# Swapping side chains in an antibody against a mycobacterial monooxygenase

Our target is a monooxygenase from the Mycobacterium ulcerans group. The site we are looking at spans helices, strands and loops, and mixes hydrophobic side chains with polar and charged ones.

Here is the target: MSAREQHASTTVGIVLMKSEEADGTVAYFTAECPQVRIQDRHTFYLCETEGMIRIPLAEVEEFLGKPLTMSRFLVVMSSYYGRARVEDDAFVITSEMSQLEPASS

And here is our starting binder, an antibody Fv: VH: QVQLQQSGPRLVRPSQTLSLTCAISGDSITTKAVSWSWIRQSPSRGLEWLGRTLYIQTWLNDYAVSVKSRITVNPDTSRNQFTLQLNSVTPEDTALYYCARLSNLDYDEIFDYWGQGTLVTVSS VL: QSALTQPASVSGSPGQSITISCTGTSSDVKKLRSVSWYQQHPDKAPKVLLYDFSKRPSGVSSRFSGSKSGNTASLTISGLQAEDQADYHCSSELSYTTYVFGGGTKLTVL

In silico complex, binder last:
């Protein structure tokens, strides 16, 4: 776990609690992100890939068929693996921030 | 009951930094499914949402385009409060400043708790 | 100015019904979704009246109702009373992570 995370932890992941929003996100992954591996764990989905997961809220909203906000999406996300940021109305998880300085927070 | 208590200077000179604090009681700044905003009000522009902070394993901030280059919202978990910093102010930043909690009930986002308001005047 | 347009003022007499509109522009708001309405009396912070166009929080009078038609949300106050004299603000998302208020409407009860 820590070795994967430290050394080129190439795996990034997101845990989505079962809900309409999670179903919409999984539909987006299935349609647009075939590299994302999805496990149905009954009460949640585990979604993983190498390098980066990018979740544009507009895409999820199209598959959901209902209005979506970042706050509603983040309620459904119980955890993630990697470094998270919001960029251009997308939730983004990357495996590392190689040569770039993190934004001041 | 959730209460938001504001503090900070009421007079700021042009080109300086406006700084306000919002202390939270009856809730935690890290409560899941809520976020913490700054909103201002002036006669010419009405209510204007400025930005927010929210907690998920890390802090995420979002800011209105109009102030994005000058604003910072800083959470402080140890004091259960968050601050507004607005740099390089001008008289156009004179307004009544509110902090507010944004809650997500069902598919709806509402500002359900507001601070008492702080009138900040930017003047020489 | 604001991506949500409200009339600057409206007026009515006690017992009448009035309607306040809130219209989004297609260039600044992706789609008018989940509009909320806030009532603000002088020297007070705003208080939520309606959310998701027409839903009332507990404790809000049924005299306040809401609707949506196209890109316009409407707040209707029936049985107008003196204490309804206040400013009324609509709000919605500007983007998935940012928020906007309408310019506000001053309601005068004659």
């Amino acid at each position: 776990m820590s070795a994967r995370e430290q050394h080129a932890s190439t795996t990034v992941g997101i845990v989505l609690m079962k809900s309409e929003e999670a179903d919409g996100t999984v539909a987006y992954f299935t349609a647009e992100c075939p590299q994302v591996r999805i496990q149905d764990r009954h009460t949640f989905y585990l979604c993983e890939t190498e390098g980066m997961i990018r979740i544009p809220l507009a895409e999820v909203e199209e598959f959901l068929g209902k209005p979506l906000t970042m706050s509603r999406f983040l309620v459904v996300m119980s955890s993630y693996y990697g470094r998270a940021r919001v960029e251009d109305d997308a939730f983004v998880i990357t495996s590392e921030m190689s040569q770039l300085e993190p934004a001041s927070s | 009951q959730v209460q938001l208590q504001q503090s900070g200077p009421r007079l700021v000179r042009p080109s300086q930094t406006l700084s306000l604090t919002c202390a939270i009681s009856g809730d935690s700044i890290t409560t899941k499914a809520v976020s913490w905003s700054w909103i201002r009000q002036s006669p010419s522009r009405g209510l204007e949402w400025l930005g927010r902070t929210l907690y998920i394993q890390t802090w995420l901030n979002d800011y209105a385009v109009s102030v994005k280059s000058r604003i910072t919202v800083n959470p402080d978990t140890s004091r259960n409060q968050f601050t507004l910093q607005l740099n390089s102010v001008t008289p156009e930043d004179t307004a009544l400043y509110y902090c507010a909690r944004l809650s997500n009930l069902d598919y709806d986002e509402i500002f359900d708790y507001w601070g008492q308001g702080t009138l900040v005047t930017v003047s020489s | 100015q604001s991506a949500l347009t409200q009339p600057a003022s409206v007026s009515g007499s006690p017992g009448q019904s009035i309607t306040i509109s809130c219209t989004g522009t297609s260039s600044d708001v992706k789609k008018l979704r989940s509009v909320s309405w806030y009532q603000q009396h002088p020297d007070k912070a705003p208080k939520v009246l309606l959310y998701d166009f027409s839903k009332r929080p507990s404790g809000v009078s049924s005299r306040f109702s809401g609707s949506k038609s196209g890109n316009t949300a409407s707040l209707t106050i029936s049985g107008l009373q003196a204490e309804d004299q206040a400013d009324y603000h609509c709000s919605s998302e500007l983007s998935y992570t940012t928020y906007v208020f309408g310019g506000g409407t001053k309601l005068t009860v004659l």

Binder residues carry a VH or VL label, unlabelled residues belong to the target, and numbering is sequential along each chain. Every structure you will meet is a computed model, and every outcome a prediction drawn from it.

## VH R52L

The predicted binding verdict on VH R52L: worsened. VH Arg52, in CDR-H2, hydrogen-bonds to Ser71, which a leucine side chain cannot do. But the variant has no reliable pose, so that explanation is tentative.

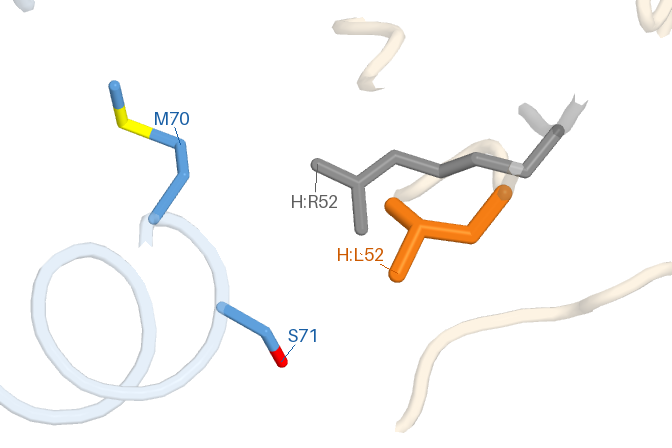
VH R52L beside target Met70 and Ser71, with the old side chain gray, the new one orange and target residues blue. The close-ups each come from a single predicted structure, whose polar contacts are dashed; the description keeps to bonds found in a majority of the models.

## VL S95K

According to the prediction, VL S95K binds worse than the running best, still our starting design. VL Ser95, in CDR-L3, hydrogen-bonds to Asp89. You might expect lysine to suit an acid, yet the model cannot place this variant confidently. Perhaps lysine is too long.

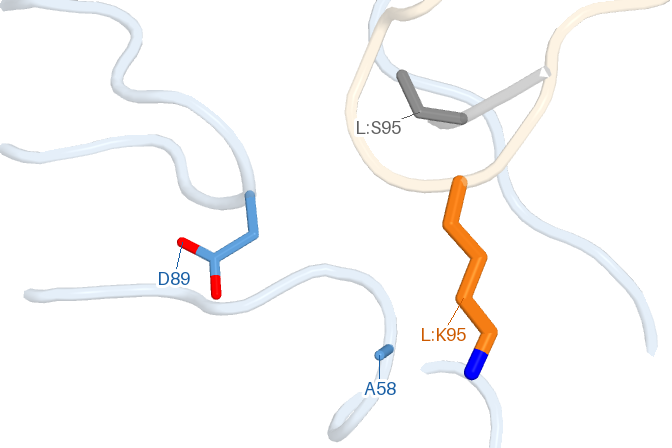
VL S95K with target Ala58 and Asp89.

## VL Y96V

Introducing VL Y96V is expected to lower binding. VL Tyr96 lies against Leu57, Ala58, Glu61 and Asp89, hydrogen-bonds to Glu61, and pairs backbone to backbone with Met70. Valine presumably cannot span that surface, though its pose is uncertain.

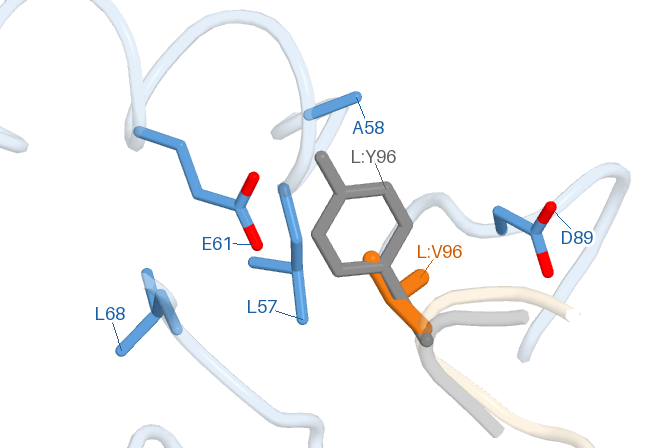
VL Y96V among target Leu57, Ala58, Glu61, Leu68 and Asp89.

## VL S95R/Y96E

A quick pass on VL S95R/Y96E: it seems to hurt predicted binding. We replace the serine bonded to Asp89 and the tyrosine bonded to Glu61, and no dependable pose emerges. Those acids may repel glutamate, but this trial cannot separate the swaps.

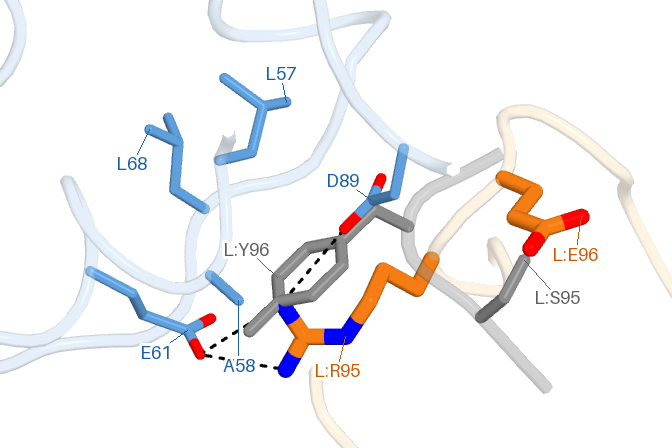
VL S95R/Y96E among target Leu57, Ala58, Glu61, Leu68 and Asp89.

## VH Q57M

Compared with the running best, VH Q57M produces far looser modelled binding. VH Gln57 rests on the strand at Ser79 and Tyr80 and hydrogen-bonds to the Tyr80 backbone. Methionine has similar length but no amide, so that bond may matter, although the new contacts are unresolved.

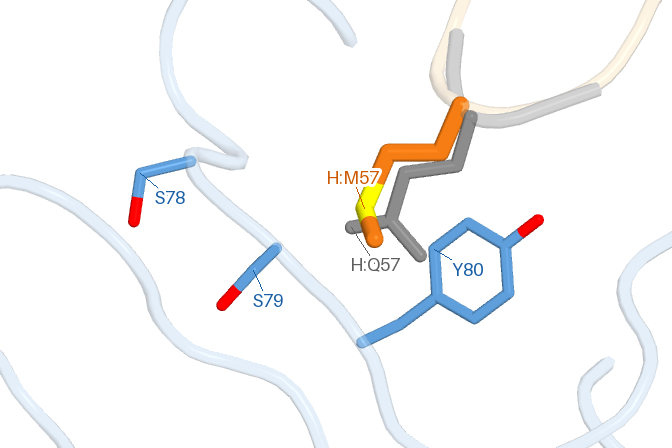
VH Q57M laid onto the earlier design's pose, with target Ser78, Ser79 and Tyr80.

## VH D108T

The computed verdict on VH D108T: binding improves. Neither aspartate nor threonine keeps a steady hold on the target from this CDR-H3 position, so the contacts don't explain the gain. We carry VH Thr108 forward.

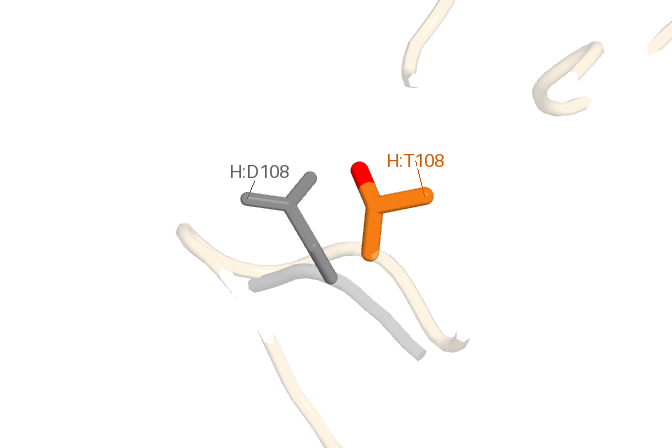
VH D108T, with no target residue near enough to draw.

## VL T97R

The prediction has VL T97R binding far worse than the new running best. VL Thr97 touches Met70 and hydrogen-bonds to Asp89. We have no trustworthy pose for arginine, but it plausibly crowds a spot that suits a compact hydroxyl side chain.

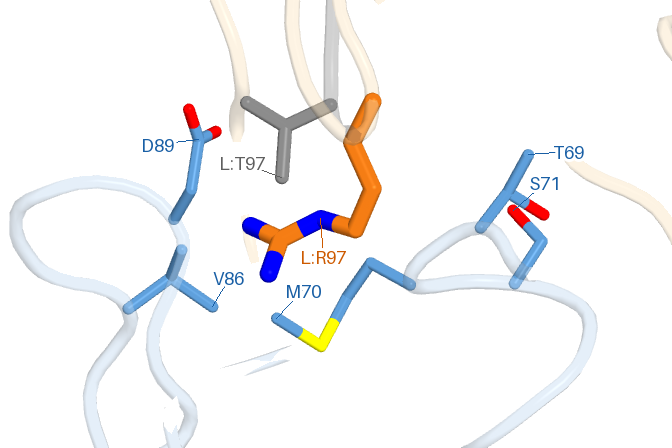
VL T97R laid onto the earlier design's pose, with target Thr69, Met70, Ser71, Val86 and Asp89.

## VH L54H

Introducing VH L54H is predicted to lower binding. VH Leu54 meets Leu74 on a target helix, and histidine meets it too. Since the contact survives, the likely cost is chemical: a polar ring is a poorer partner for a hydrophobic side chain.

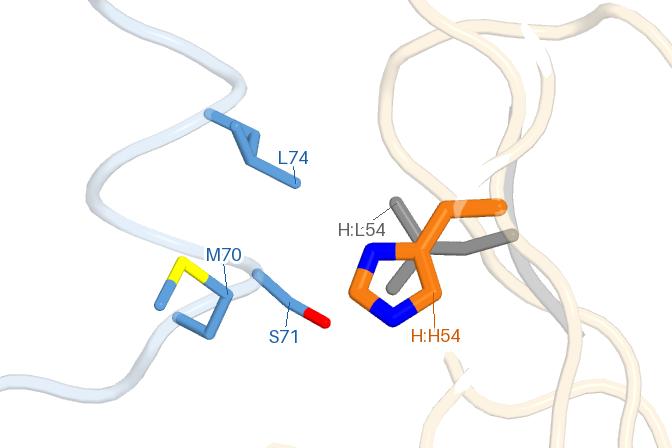
VH L54H with target Met70, Ser71 and Leu74.

## VL Y96H

A quick look at VL Y96H: it seems to hurt computed binding. Histidine keeps tyrosine's packing partners and the Glu61 bond, and adds hydrogen bonding to Asp89, while the backbone bond with Met70 disappears. The contacts don't clearly explain the loss; the smaller ring may fill the space less well.

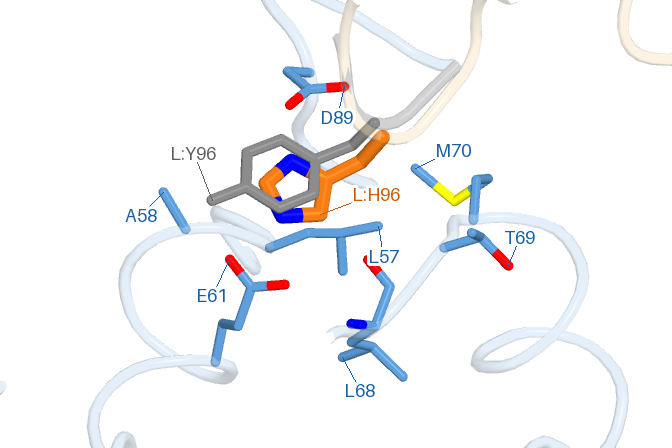
VL Y96H among target Leu57, Ala58, Glu61, Leu68, Thr69, Met70 and Asp89.

## VH N104D

Set against the running best, VH N104D produces far tighter predicted binding. VH Asn104, in CDR-H3, only grazes Arg72. Aspartate, nearly the same shape but negatively charged, forms a salt bridge with Arg72 and a hydrogen bond to Thr69. That charge pairing probably drives the gain.

The neighbours adjust too. VH Glu109 gains a bond to the Ser71 backbone and loses its bond to Thr69, and the VL Tyr96 backbone bonds to Asp89. VH Arg52 releases Ser71, and VL Glu93 leaves Thr69. We carry VH Asp104 forward alongside VH Thr108.

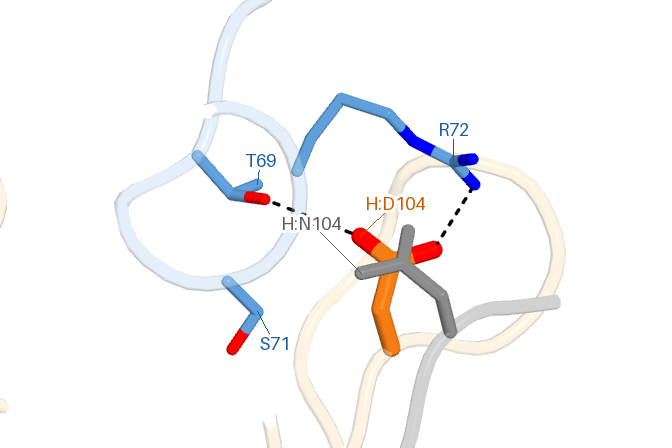
VH N104D with target Thr69, Ser71 and Arg72.

## VL Y96N

The modelled verdict on VL Y96N: binding worsens sharply. Asparagine still hydrogen-bonds to Glu61 and reaches the Leu68 backbone, but gives up tyrosine's packing against Ala58 and Glu61. Elsewhere, VH Asp104 loses its Thr69 bond. Polar contacts apparently cannot stand in for the large ring.

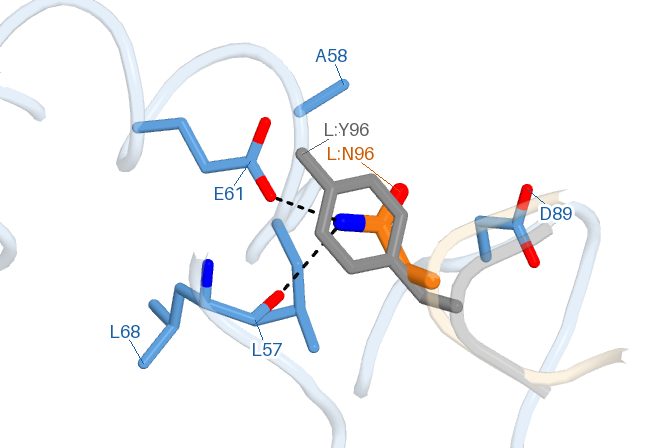
VL Y96N among target Leu57, Ala58, Glu61, Leu68 and Asp89.

## VH Q57L/E109S

According to the prediction, VH Q57L/E109S binds far worse than the running best. We remove both the amide that bonds to the Tyr80 backbone and the carboxylate that holds Ser71. Either loss could matter, and the model settles on no convincing pose.

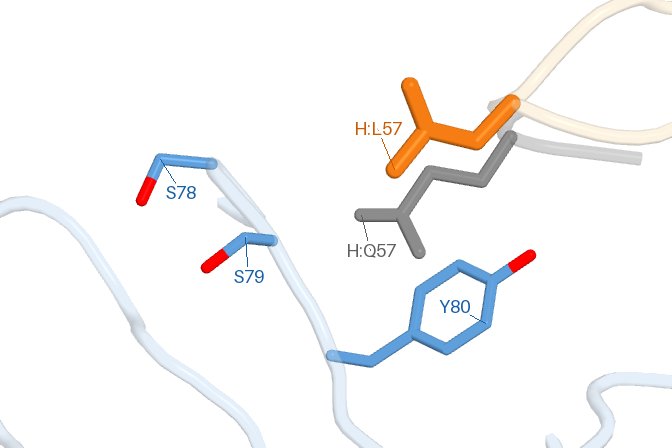
VH Q57L with target Ser78, Ser79 and Tyr80.

## VH E109H

Introducing VH E109H is expected to lower binding greatly. VH Glu109 sits against Thr69 and Ser71, hydrogen-bonding to both the side chain and backbone of Ser71. Histidine makes no lasting target contact, suggesting that this spot needs glutamate's reach and its ability to accept hydrogen bonds.

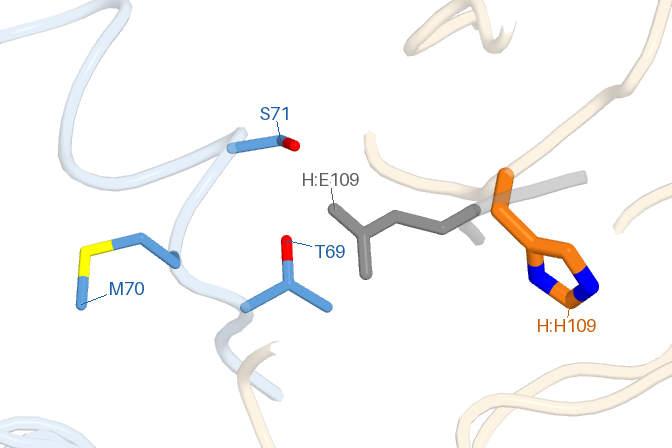
VH E109H with target Thr69, Met70 and Ser71.

## VL Y96G

A quick pass on VL Y96G: it seems to hurt predicted binding badly. Glycine leaves no side chain to cover Leu57, Ala58, Glu61 and Asp89, and may also loosen the loop. The variant's placement is too uncertain to say more.

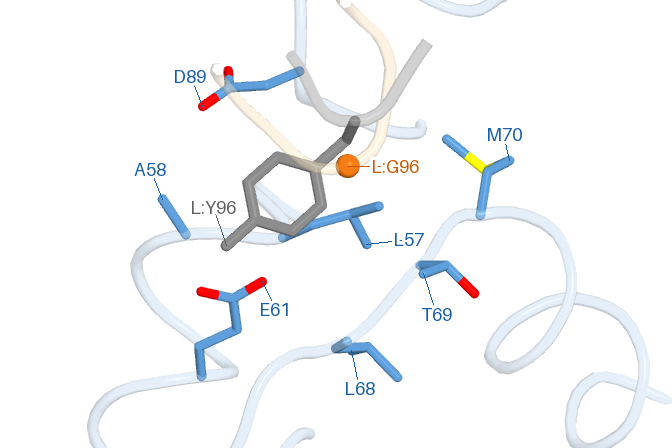
VL Y96G among target Leu57, Ala58, Glu61, Leu68, Thr69, Met70 and Asp89.

## VL S95R

Compared with the running best, VL S95R alone produces far looser computed binding. Arginine replaces serine's hydrogen bond to Asp89 with packing and a salt bridge, which sounds attractive. But notice that the VL Thr97 backbone loses its own bond to Asp89. As with lysine, a long side chain may disturb how the loop fits around this acid.

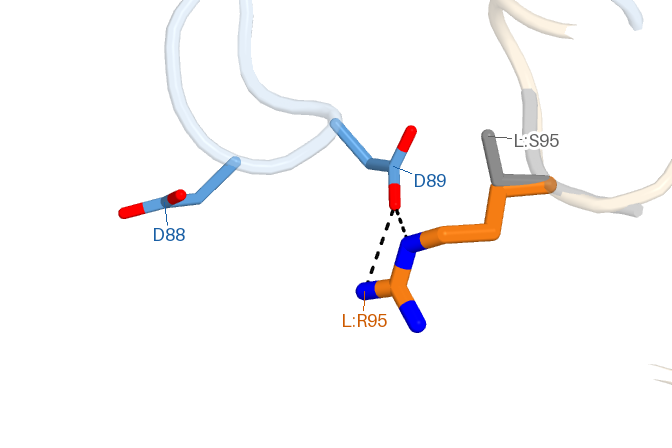
VL S95R with target Asp88 and Asp89.

## VL Y96A

The predicted binding verdict on VL Y96A: much worse. Alanine still touches Leu57 and Asp89, but loses Ala58 and Glu61. VH Leu60 picks up Val86 and Phe91, while VH Asp104, VH Glu109 and VL Thr97 all shed hydrogen bonding. The tyrosine may therefore help seat the wider interface.

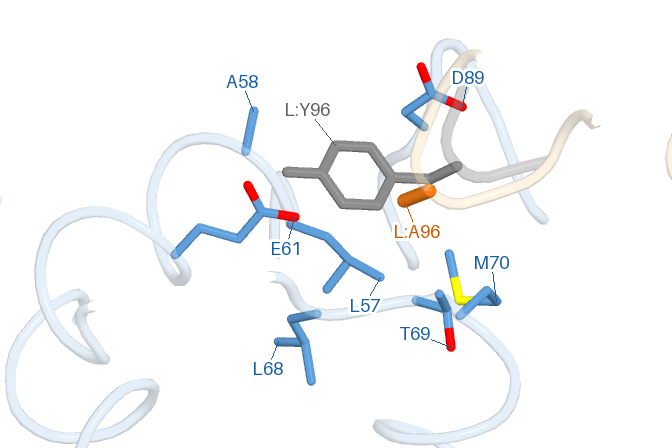
VL Y96A among target Leu57, Ala58, Glu61, Leu68, Thr69, Met70 and Asp89.

## VH A33G/L54F

The prediction has VH A33G/L54F binding better than the running best. In CDR-H1, VH Gly33 keeps alanine's backbone bond to Ser71 but gives up Val75. VH Phe54 keeps leucine's contact with Leu74 and extends to Met70.

Nearby, VH Thr58 gains a bond to Tyr80, VH Leu60 meets Ala84, and VH Asp104 presses against Arg72, while VH Lys32 leaves Val75. A larger nonpolar ring plausibly suits this hydrophobic patch, and glycine may make room, but neither swap is tested alone. We carry both forward.

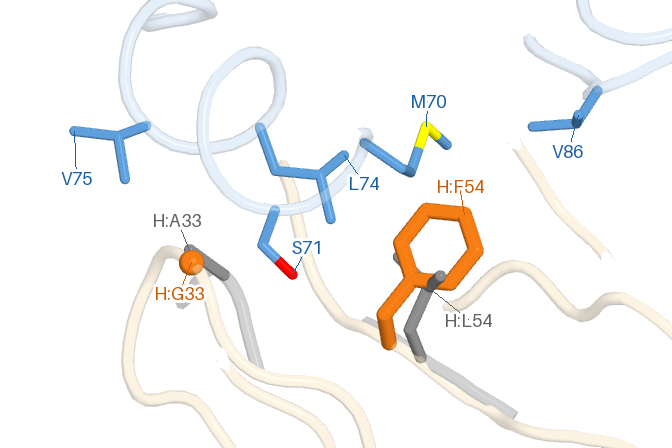
VH A33G/L54F with target Met70, Ser71, Leu74, Val75 and Val86.

## VH S35F

Introducing VH S35F is predicted to leave binding about the same. VH Ser35 has no stable target contact, whereas phenylalanine reaches Met70, Ser71 and Leu74, and VH Lys32 and VH Leu60 gain packing too. However, VH Phe54 loses Met70, and hydrogen bonds from VH Thr58 to Tyr80 and VH Glu109 to Ser71 drop out. The gains and losses appear to cancel, so VH Ser35 stays.

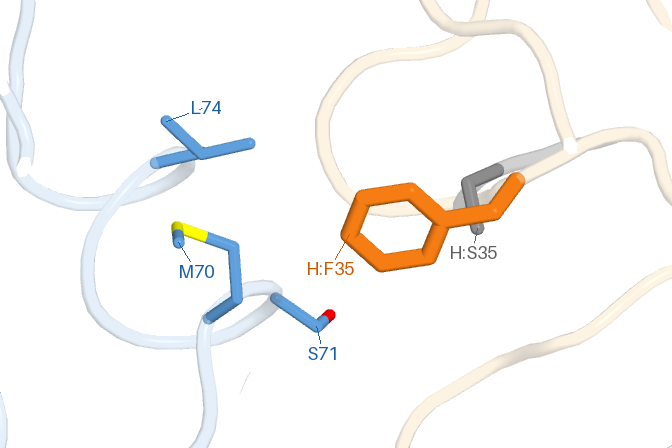
VH S35F with target Met70, Ser71 and Leu74.

## VH A33G/L54F/N104D/D108T

Our best design overall carries VH A33G/L54F/N104D/D108T, with VL unchanged. Its interface is confidently modelled, and it is predicted to bind far better than the start.

Here is its sequence: VH: QVQLQQSGPRLVRPSQTLSLTCAISGDSITTKGVSWSWIRQSPSRGLEWLGRTFYIQTWLNDYAVSVKSRITVNPDTSRNQFTLQLNSVTPEDTALYYCARLSDLDYTEIFDYWGQGTLVTVSS VL: QSALTQPASVSGSPGQSITISCTGTSSDVKKLRSVSWYQQHPDKAPKVLLYDFSKRPSGVSSRFSGSKSGNTASLTISGLQAEDQADYHCSSELSYTTYVFGGGTKLTVL

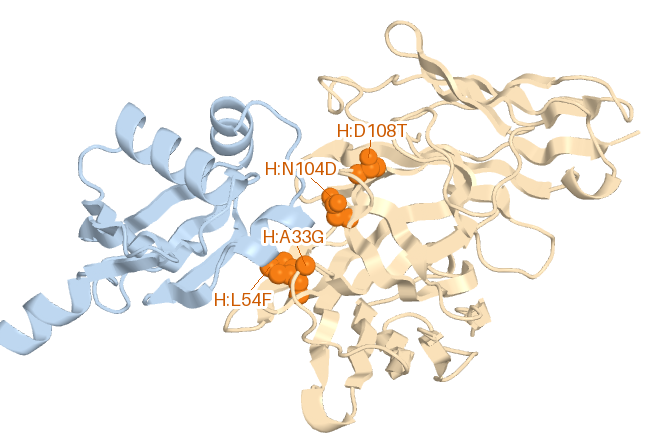
The whole final complex, with the target pale blue, the binder pale orange and side chains that differ from the start as orange spheres.

So what does this target want? Around Thr69, Ser71 and Arg72, the predictions favor acids in CDR-H3: VH Asp104 for the salt bridge and VH Glu109 for hydrogen bonding. They also prefer VH Thr108, for reasons the contacts leave open.

Over Met70 and Leu74, they favor nonpolar bulk, with VH Phe54 accompanied by VH Gly33. VH Ile56, never varied, covers Leu74, Met77, Tyr80 and Phe91, and VH Gln57 offers its amide to the strand backbone.

In CDR-L3, they favor the large aromatic VL Tyr96 against the Leu57 to Glu61 helix, flanked by small hydroxyl residues, VL Ser95 and VL Thr97, that bond to Asp89.

The predictions argue against shrinking that tyrosine, flanking it with long positive side chains, putting a polar ring at VH position 54, or trading VH Arg52 or VH Gln57 for hydrophobic residues. And they favor judging any new contact together with what its neighbours lose.